# Minibinder design against a Nitrospira bleomycin resistance family protein

The binder covers a patch of β-strands and an adjoining loop on its target, a bleomycin resistance family protein from Nitrospira. This surface combines aromatic side chains and accessible backbone groups with several charged residues. All structures and binding effects described here are computed predictions, with no experimental measurement behind them.

Target sequence: MAEELVPIFYVRNGIKAIRWYARLGFIIEGEYRFAPGVPQYVCLRRGQLALHLSEDTGDVRPNTLVYFYVDDIDRIAAEFNVTVKDLPWVHEVELTDPDGNRLRVGKRKALRSHE

Starting binder sequence: GRGSYEYVLRKFARHLRKAKREYERALERDPEKALREYAAKLRFVRGQLEKLRRNFERRERDPAARREFARLVEALYREYLRFYRYLLRRYRRS

The predicted pose of the binder on its target:
Amino acid sequence: MAEELVPIFYVRNGIKAIRWYARLGFIIEGEYRFAPGVPQYVCLRRGQLALHLSEDTGDVRPNTLVYFYVDDIDRIAAEFNVTVKDLPWVHEVELTDPDGNRLRVGKRKALRSHE
Amino acid sequence: GRGSYEYVLRKFARHLRKAKREYERALERDPEKALREYAAKLRFVRGQLEKLRRNFERRERDPAARREFARLVEALYREYLRFYRYLLRRYRRS
Repeated sequence: MAEELVPIFYVRNGIKAIRWYARLGFIIEGEYRFAPGVPQYVCLRRGQLALHLSEDTGDVRPNTLVYFYVDDIDRIAAEFNVTVKDLPWVHEVELTDPDGNRLRVGKRKALRSHE
Repeated sequence: GRGSYEYVLRKFARHLRKAKREYERALERDPEKALREYAAKLRFVRGQLEKLRRNFERRERDPAARREFARLVEALYREYLRFYRYLLRRYRRS
């Protein structure tokens, strides 16, 4: 069984957040309410990356930070109009979603062989 | 993977625990209203759990894995039903 890690972000508005994260390449796997009238819980996916969004302030805390690797850093940088930082091992951007969650997104550079 | 979907099941289980406390008290105050409202919740949750199962099956190709997850969803729904039967027994005894 493969191990998994699923970040859960607080968001004020799940619908707006779905649209924002779609720009980052995340698609909806599902959206649920656990009882009538309760806040929505949204499940997103980008390839092997899972990300959950919760409107429930009693469940999650705001201002979460995650780091992840992608191949399409230039598309993301253009989409969000941000500059790609050029570090020796990685091309990197930092994004902040509308609710204050931060995403540091890197593209690995081809490194020379390490013995 | 499956862990993401299983966590959603965990959220439903947490909400069932909250509902049990809520409806124990509600049955004392207004039993007919409590039963009607819990029955509506049961129907709502049935729809949500079916959505969860379908969403898993759209991503999971292995028939054995699909059957295993469906059994987990069914087991949780049976817990919701078991509590409804408990509320009915309480009402009938009063």

The binder's first helix reaches from target E4 and H52, past Y32 and Y41, to F34 and D59. Its second helix follows the target from E29 along a strand and into the R33–P36 loop. Each variant is built on the running best, initially the starting design, and compared with it.

## L52Y + R59E

L52Y + R59E underperforms in silico, so the starting design stays. On helix 2, tyrosine rests against target Y32 as leucine does. Binder R59 pairs with target E29 while sitting near the positive R45, and glutamate reverses this arrangement, pairing with R45 but approaching the negative E29. One repulsion thus replaces another, and binder S4 also loses its hydrogen bond to target H52.

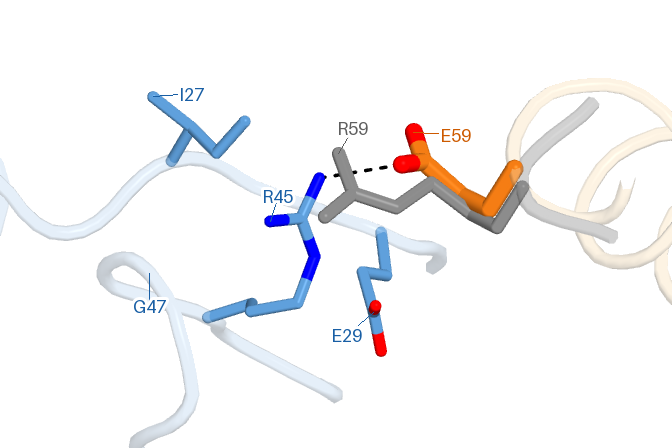
R59E beside target E29 and R45, with the old side chain in gray, the new one in orange and target residues in blue. Here and below, any dashes link polar atoms that lie close in one sampled model; the text goes by what most predictions agree on, which may be fewer bonds.

## K11V + Q48L + L52M

K11V + Q48L + L52M is expected to reduce affinity sharply and is dropped. Valine on helix 1 still touches target F34 and Y41 but cannot replace lysine's salt bridge to D59. On helix 2, leucine trades glutamine's hydrogen bond to the target R33 backbone for contact with F34, while methionine stays on Y32. The lost polar links may outweigh the contacts gained elsewhere, though no single edit can be blamed.

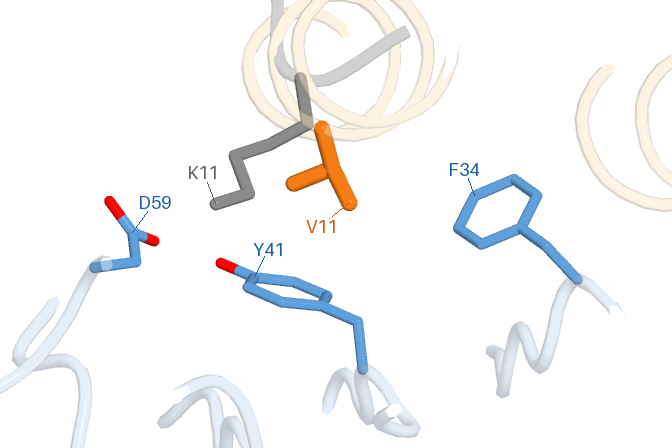
K11V with target F34, Y41 and D59.

## F44W + Q48L

F44W + Q48L comes out behind in the prediction and is not kept. Tryptophan on helix 2 retains contact with target A35 and P36 and hydrogen-bonds to the R33 backbone. Leucine gives up glutamine's bond to that backbone and lies against target Y32 and F34. Elsewhere, new polar contacts form, but binder S4 lets go of target H52. These mixed changes leave the cause unclear.

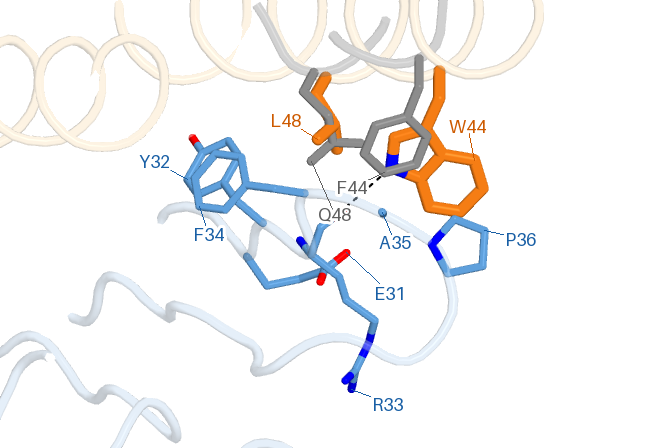
F44W + Q48L along target residues E31 to P36.

## F44S + Q48V + L52V

F44S + Q48V + L52V is predicted to destabilize the complex severely, and the running best stands. The original helix 2 residues cover target R33, A35 and P36, bond to the R33 backbone and touch Y32. The variant has no reliably placed binding mode, so its contacts cannot be read. Shrinking all three side chains plausibly removes too much of the surface that fits the target.

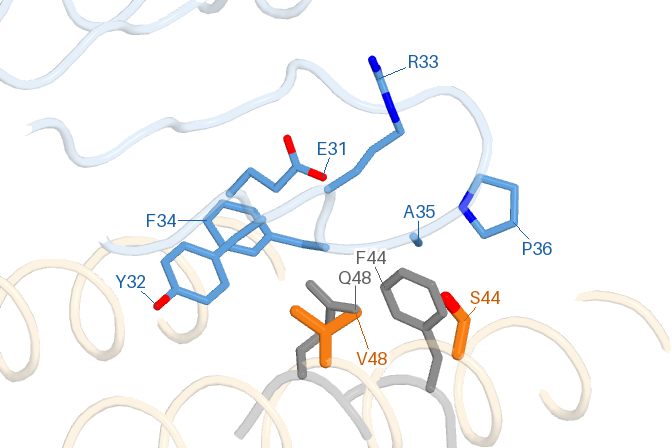
F44S + Q48V near target Y32 and the R33–P36 loop.

## K11R + F44Y + V45I

K11R + F44Y + V45I falls far behind in the prediction and is set aside. Arginine keeps lysine's contacts with target F34, Y41 and D59, and tyrosine covers the same loop residues as phenylalanine. Isoleucine, on helix 2, only grazes target F34 and A35. The contacts do not explain so large a loss, although extra bulk beside the loop is one possibility.

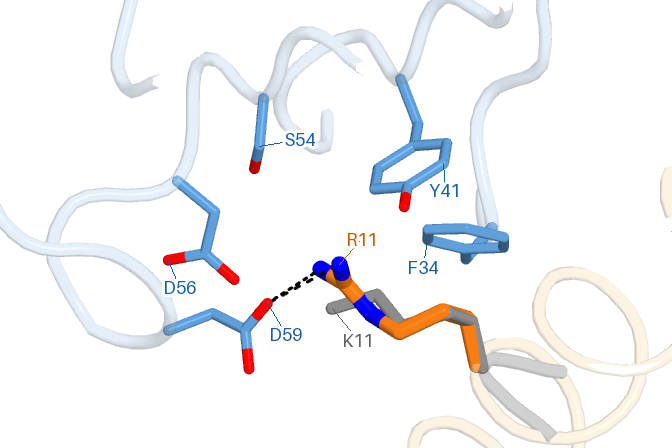
K11R among target F34, Y41, D56 and D59.

## R2M + R14W + V45A

R2M + R14W + V45A leaves predicted affinity about the same, so the running best is unchanged. Binder position 2 skims target E4 with either side chain. Tryptophan forfeits the salt bridge from binder R14 to target D59, and alanine loses a marginal contact with F34. That salt bridge appears dispensable, as solvent-exposed ion pairs often are.

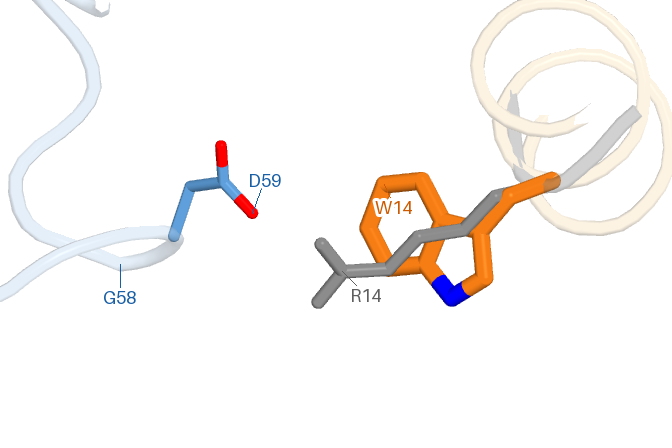
R14W near target G58 and D59.

## K11R + H15N + L88E

K11R + H15N + L88E outperforms the starting design in silico and becomes the running best. Arginine lies against target F34 and Y41 and pairs with D59, as lysine does. Asparagine keeps histidine's contact with F34, while position 88 on helix 3 has no lasting target contact before or after.

Elsewhere, the binder G1 backbone gains a hydrogen bond to target E4, and binder R59 settles against target R45. K11R also occurs in a much poorer variant, so the accompanying edits evidently matter, and arginine alone cannot take the credit.

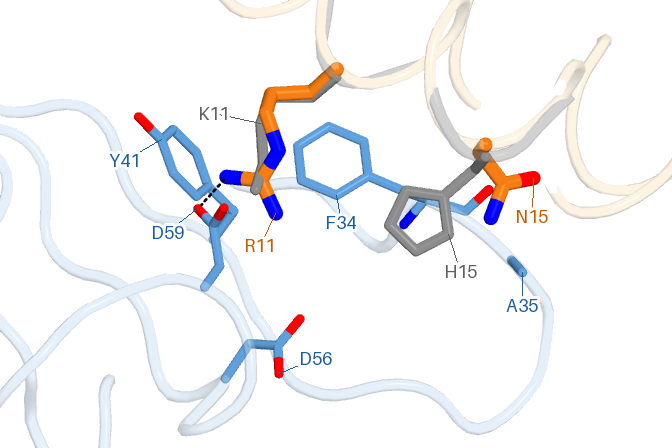
K11R + H15N with target F34, A35, Y41 and D59.

## Y7W + F12I + F44M

Y7W + F12I + F44M is expected to hurt binding badly and is discarded. In the running best, binder Y7 meets target I8 and Y41, binder F12 meets F34, and binder F44 covers the neighboring loop residues. The edited binder cannot be positioned with confidence. Enlarging one ring while removing two others may spoil the fit of both helices.

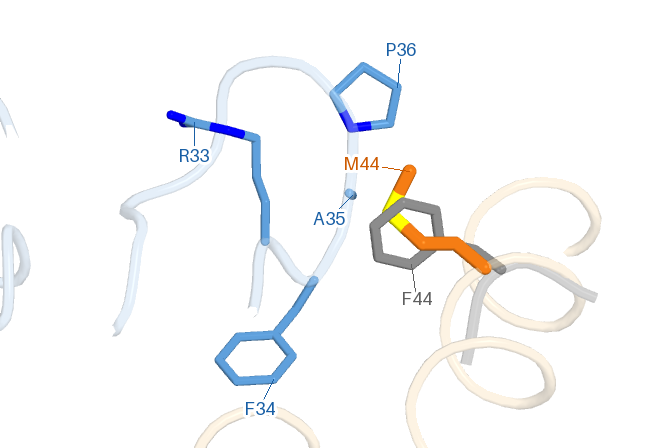
F44M beside target R33, F34, A35 and P36.

## N15R + K41V

N15R + K41V is predicted to stabilize the complex, and both edits are carried forward. The longer arginine on helix 1 reaches target A35 as well as F34. On helix 2, valine sits against target P36, which lysine only brushes. Better coverage of this nonpolar stretch, by valine's methyl groups and arginine's aliphatic stem, is a plausible reason. Binder R59 also escapes its repulsion with target R45, although the G1 bond to target E4 and the R11 contact with target Y41 lapse.

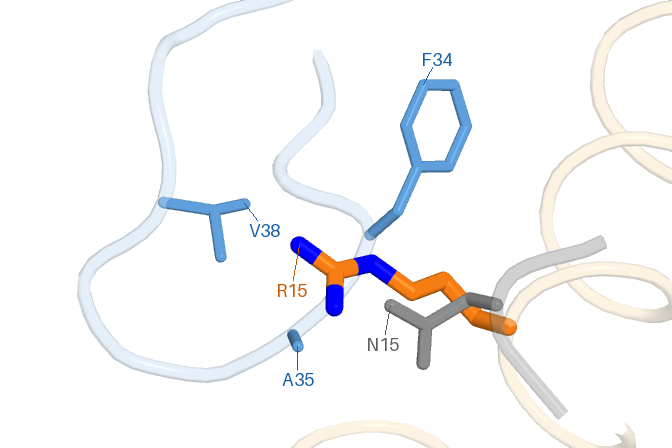
N15R with target F34, A35 and V38.

## Y5F + E50D + L72K

Y5F + E50D + L72K is expected to enhance affinity and gives the new running best. Phenylalanine on helix 1 stays against target E29 but lacks the hydroxyl that bonds to it. Binder S4 now hydrogen-bonds to E29, the G1 backbone bonds to target R45, and R11 regains target Y41. Removing the hydroxyl may let the start of the helix seat better. Positions 50 and 72, on helices 2 and 3, make no persistent target contact but could contribute indirectly.

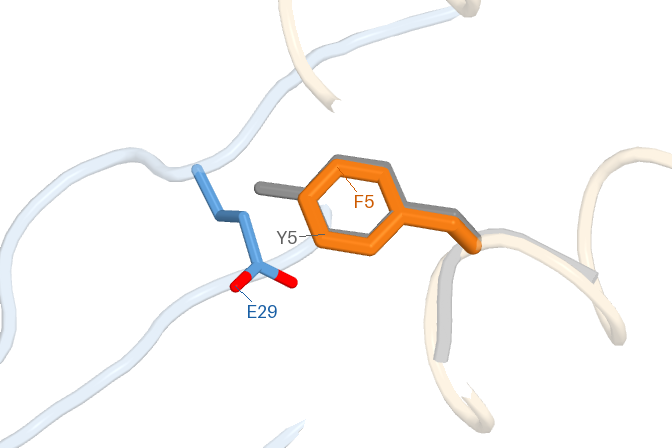
Y5F next to target E29.

## G3A + F44H + N55D

G3A + F44H + N55D comes out roughly level in the prediction and is not adopted. Alanine keeps the backbone bond to target E4 and adds packing there, while aspartate preserves asparagine's hydrogen bond to Y32. Histidine covers the same loop residues as phenylalanine and also bonds to the target R33 backbone. Losses elsewhere, including the bonds from binder G1 to target R45 and binder S4 to target E29, may offset these gains.

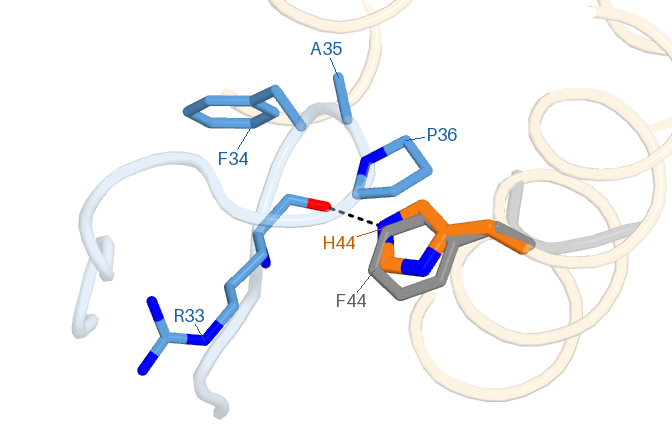
F44H at the target's R33–P36 loop.

## G3N + S4N

With G3N + S4N, expected affinity hardly moves, and the running best stays. Near the start of helix 1, N3 loses the backbone bond to target E4. Binder N4 leans on target H52 in place of serine's hydrogen bonds to E29 and H52. The contacts alone would suggest a loss, so these particular bonds do not seem essential.

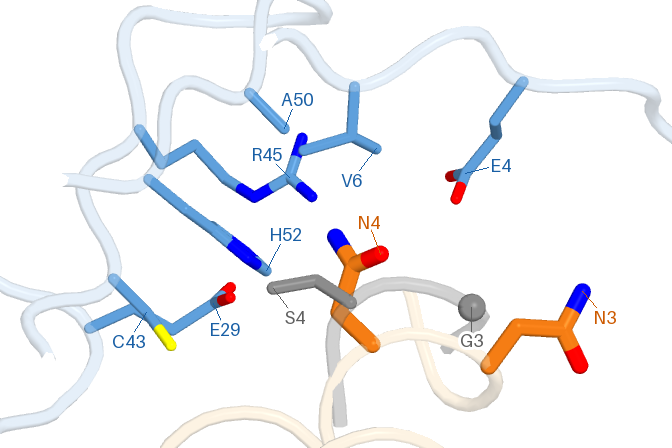
G3N + S4N near target E4, E29, R45 and H52.

## S4Q + V8A + K51H

S4Q + V8A + K51H underperforms by a wide margin in silico and is dropped. Glutamine still bonds to target E29 and touches H52. Alanine and histidine both remain on target Y32, but alanine offers less nonpolar surface than valine, and histidine lacks lysine's bond to the E31 backbone. A looser fit along this strand may be responsible, together with lost backbone bonds from binder G1 and G3.

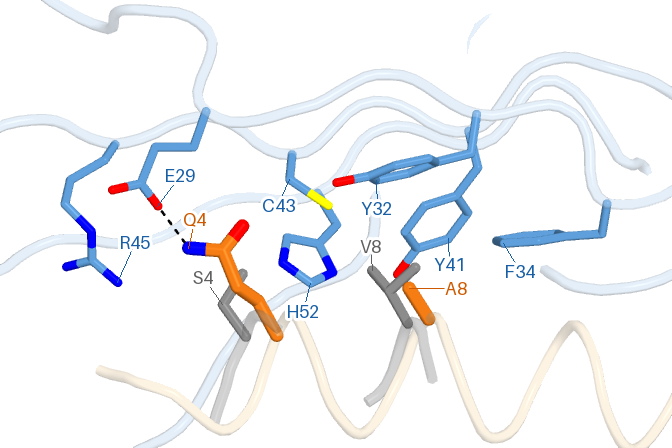
S4Q + V8A with target E29, Y32, Y41 and H52.

## R11S + F12V + Q48F

The prediction puts R11S + F12V + Q48F far behind the running best, which is retained. Before the edits, binder R11 spans target F34, Y41 and D59, binder F12 nestles against Y32, R33 and F34, and binder Q48 bonds to the R33 backbone. No dependable arrangement of the complex emerges afterward. Serine and valine probably leave gaps around target F34, and a phenylalanine side chain cannot supply glutamine's hydrogen bond.

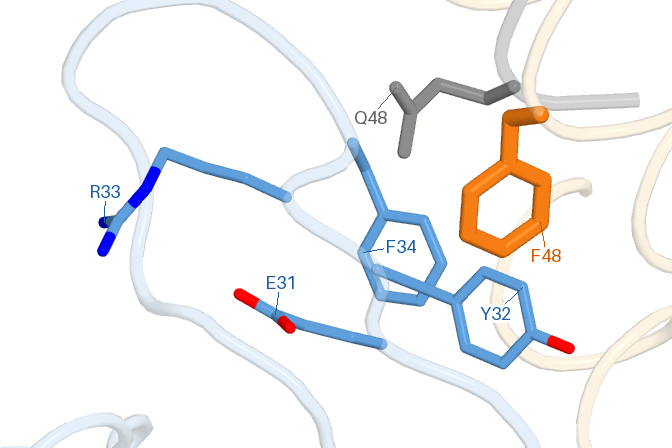
Q48F beside target E31, Y32, R33 and F34.

## R11W + Q48Y

R11W + Q48Y is predicted to destabilize the complex greatly, and neither edit is kept. Tryptophan touches target Q40 and Y41 but abandons F34 and the D59 salt bridge. Tyrosine lies along target E31 to R33 and hydrogen-bonds to R33, in place of glutamine's backbone bond. Several bonds at the binder's N-terminus also disappear. The large rings may shift the binder, with added packing failing to repay the lost polar contacts.

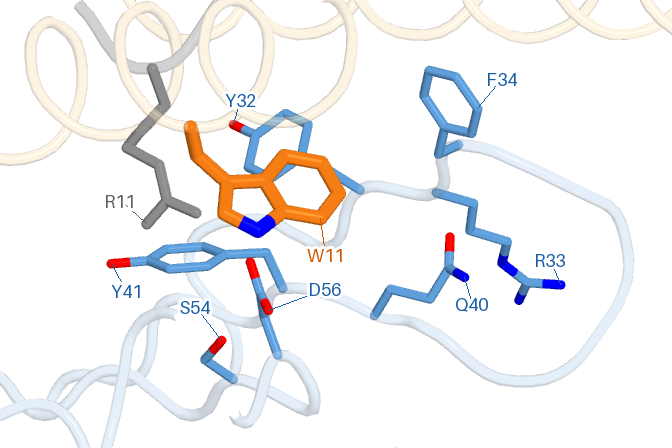
R11W among target F34, Q40 and Y41.

## S4F + F5W + F12L

S4F + F5W + F12L is expected to reduce affinity substantially and is not taken up. Phenylalanine exchanges serine's hydrogen bonds for contact with target V6 and H52, while tryptophan remains on E29. Leucine reaches only target F34, whereas binder F12 also meets Y32 and R33, and binder V41 loses target P36. Crowding at the start of helix 1 and thinner central packing are both possible causes.

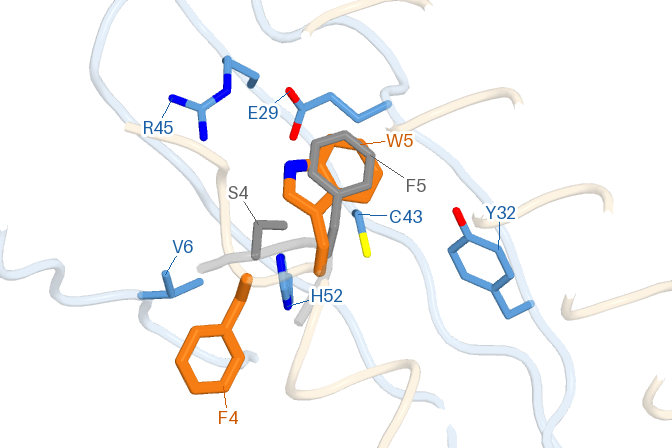
S4F + F5W near target V6, E29 and H52.

## Y5F + K11R + H15R + K41V + E50D + L72K + L88E

The best design overall comes from the Y5F + E50D + L72K variant, which inherits K11R, K41V, L88E and H15R (by way of asparagine). It far outperforms the starting design in silico, and its interface is modelled with confidence.

Final binder sequence: GRGSFEYVLRRFARRLRKAKREYERALERDPEKALREYAAVLRFVRGQLDKLRRNFERRERDPAARREFARKVEALYREYLRFYRYLERRYRRS

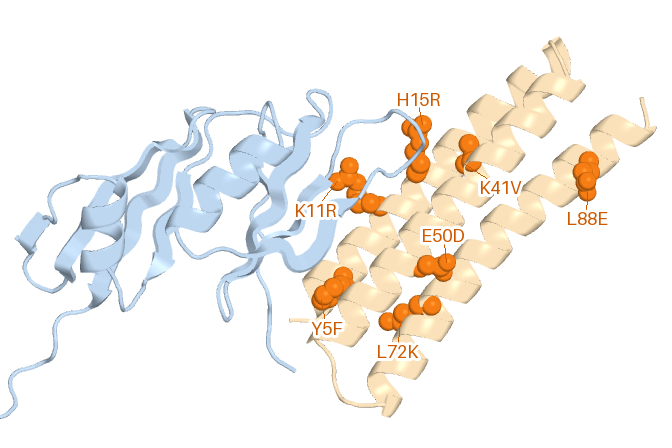
The final complex, with the target in pale blue, the binder in pale orange and side chains that differ from the start as orange spheres.

## What this target wants from a binder

The predictions favor close packing around target Y32, F34 and Y41 and over A35 and P36. Because the edits come in groups, preferences at single positions are inferences.

The central packing comes from aromatic rings at binder positions 7, 12 and 44, with aliphatic V8 and L52 against target Y32. At 44, phenylalanine is favored and histidine appears tolerated. The best design extends its coverage of the loop with a long arginine at 15 and a compact valine at 41.

The favored polar contacts are a long, positive side chain at binder position 11 for target D59, glutamine at 48 for the R33 backbone, lysine at 51 for the E31 backbone, and asparagine or aspartate at 55 for Y32. Near the binder's N-terminus, a small polar residue at 4 and phenylalanine at 5 fare well.

The predictions argue against uncharged replacements at 11, hydrophobic or aromatic ones at 48, smaller aliphatic ones at 12, and shrinking several interface residues together. Variants with larger rings at 44, added bulk at both 4 and 5, or a reversed charge at 59 also come out behind.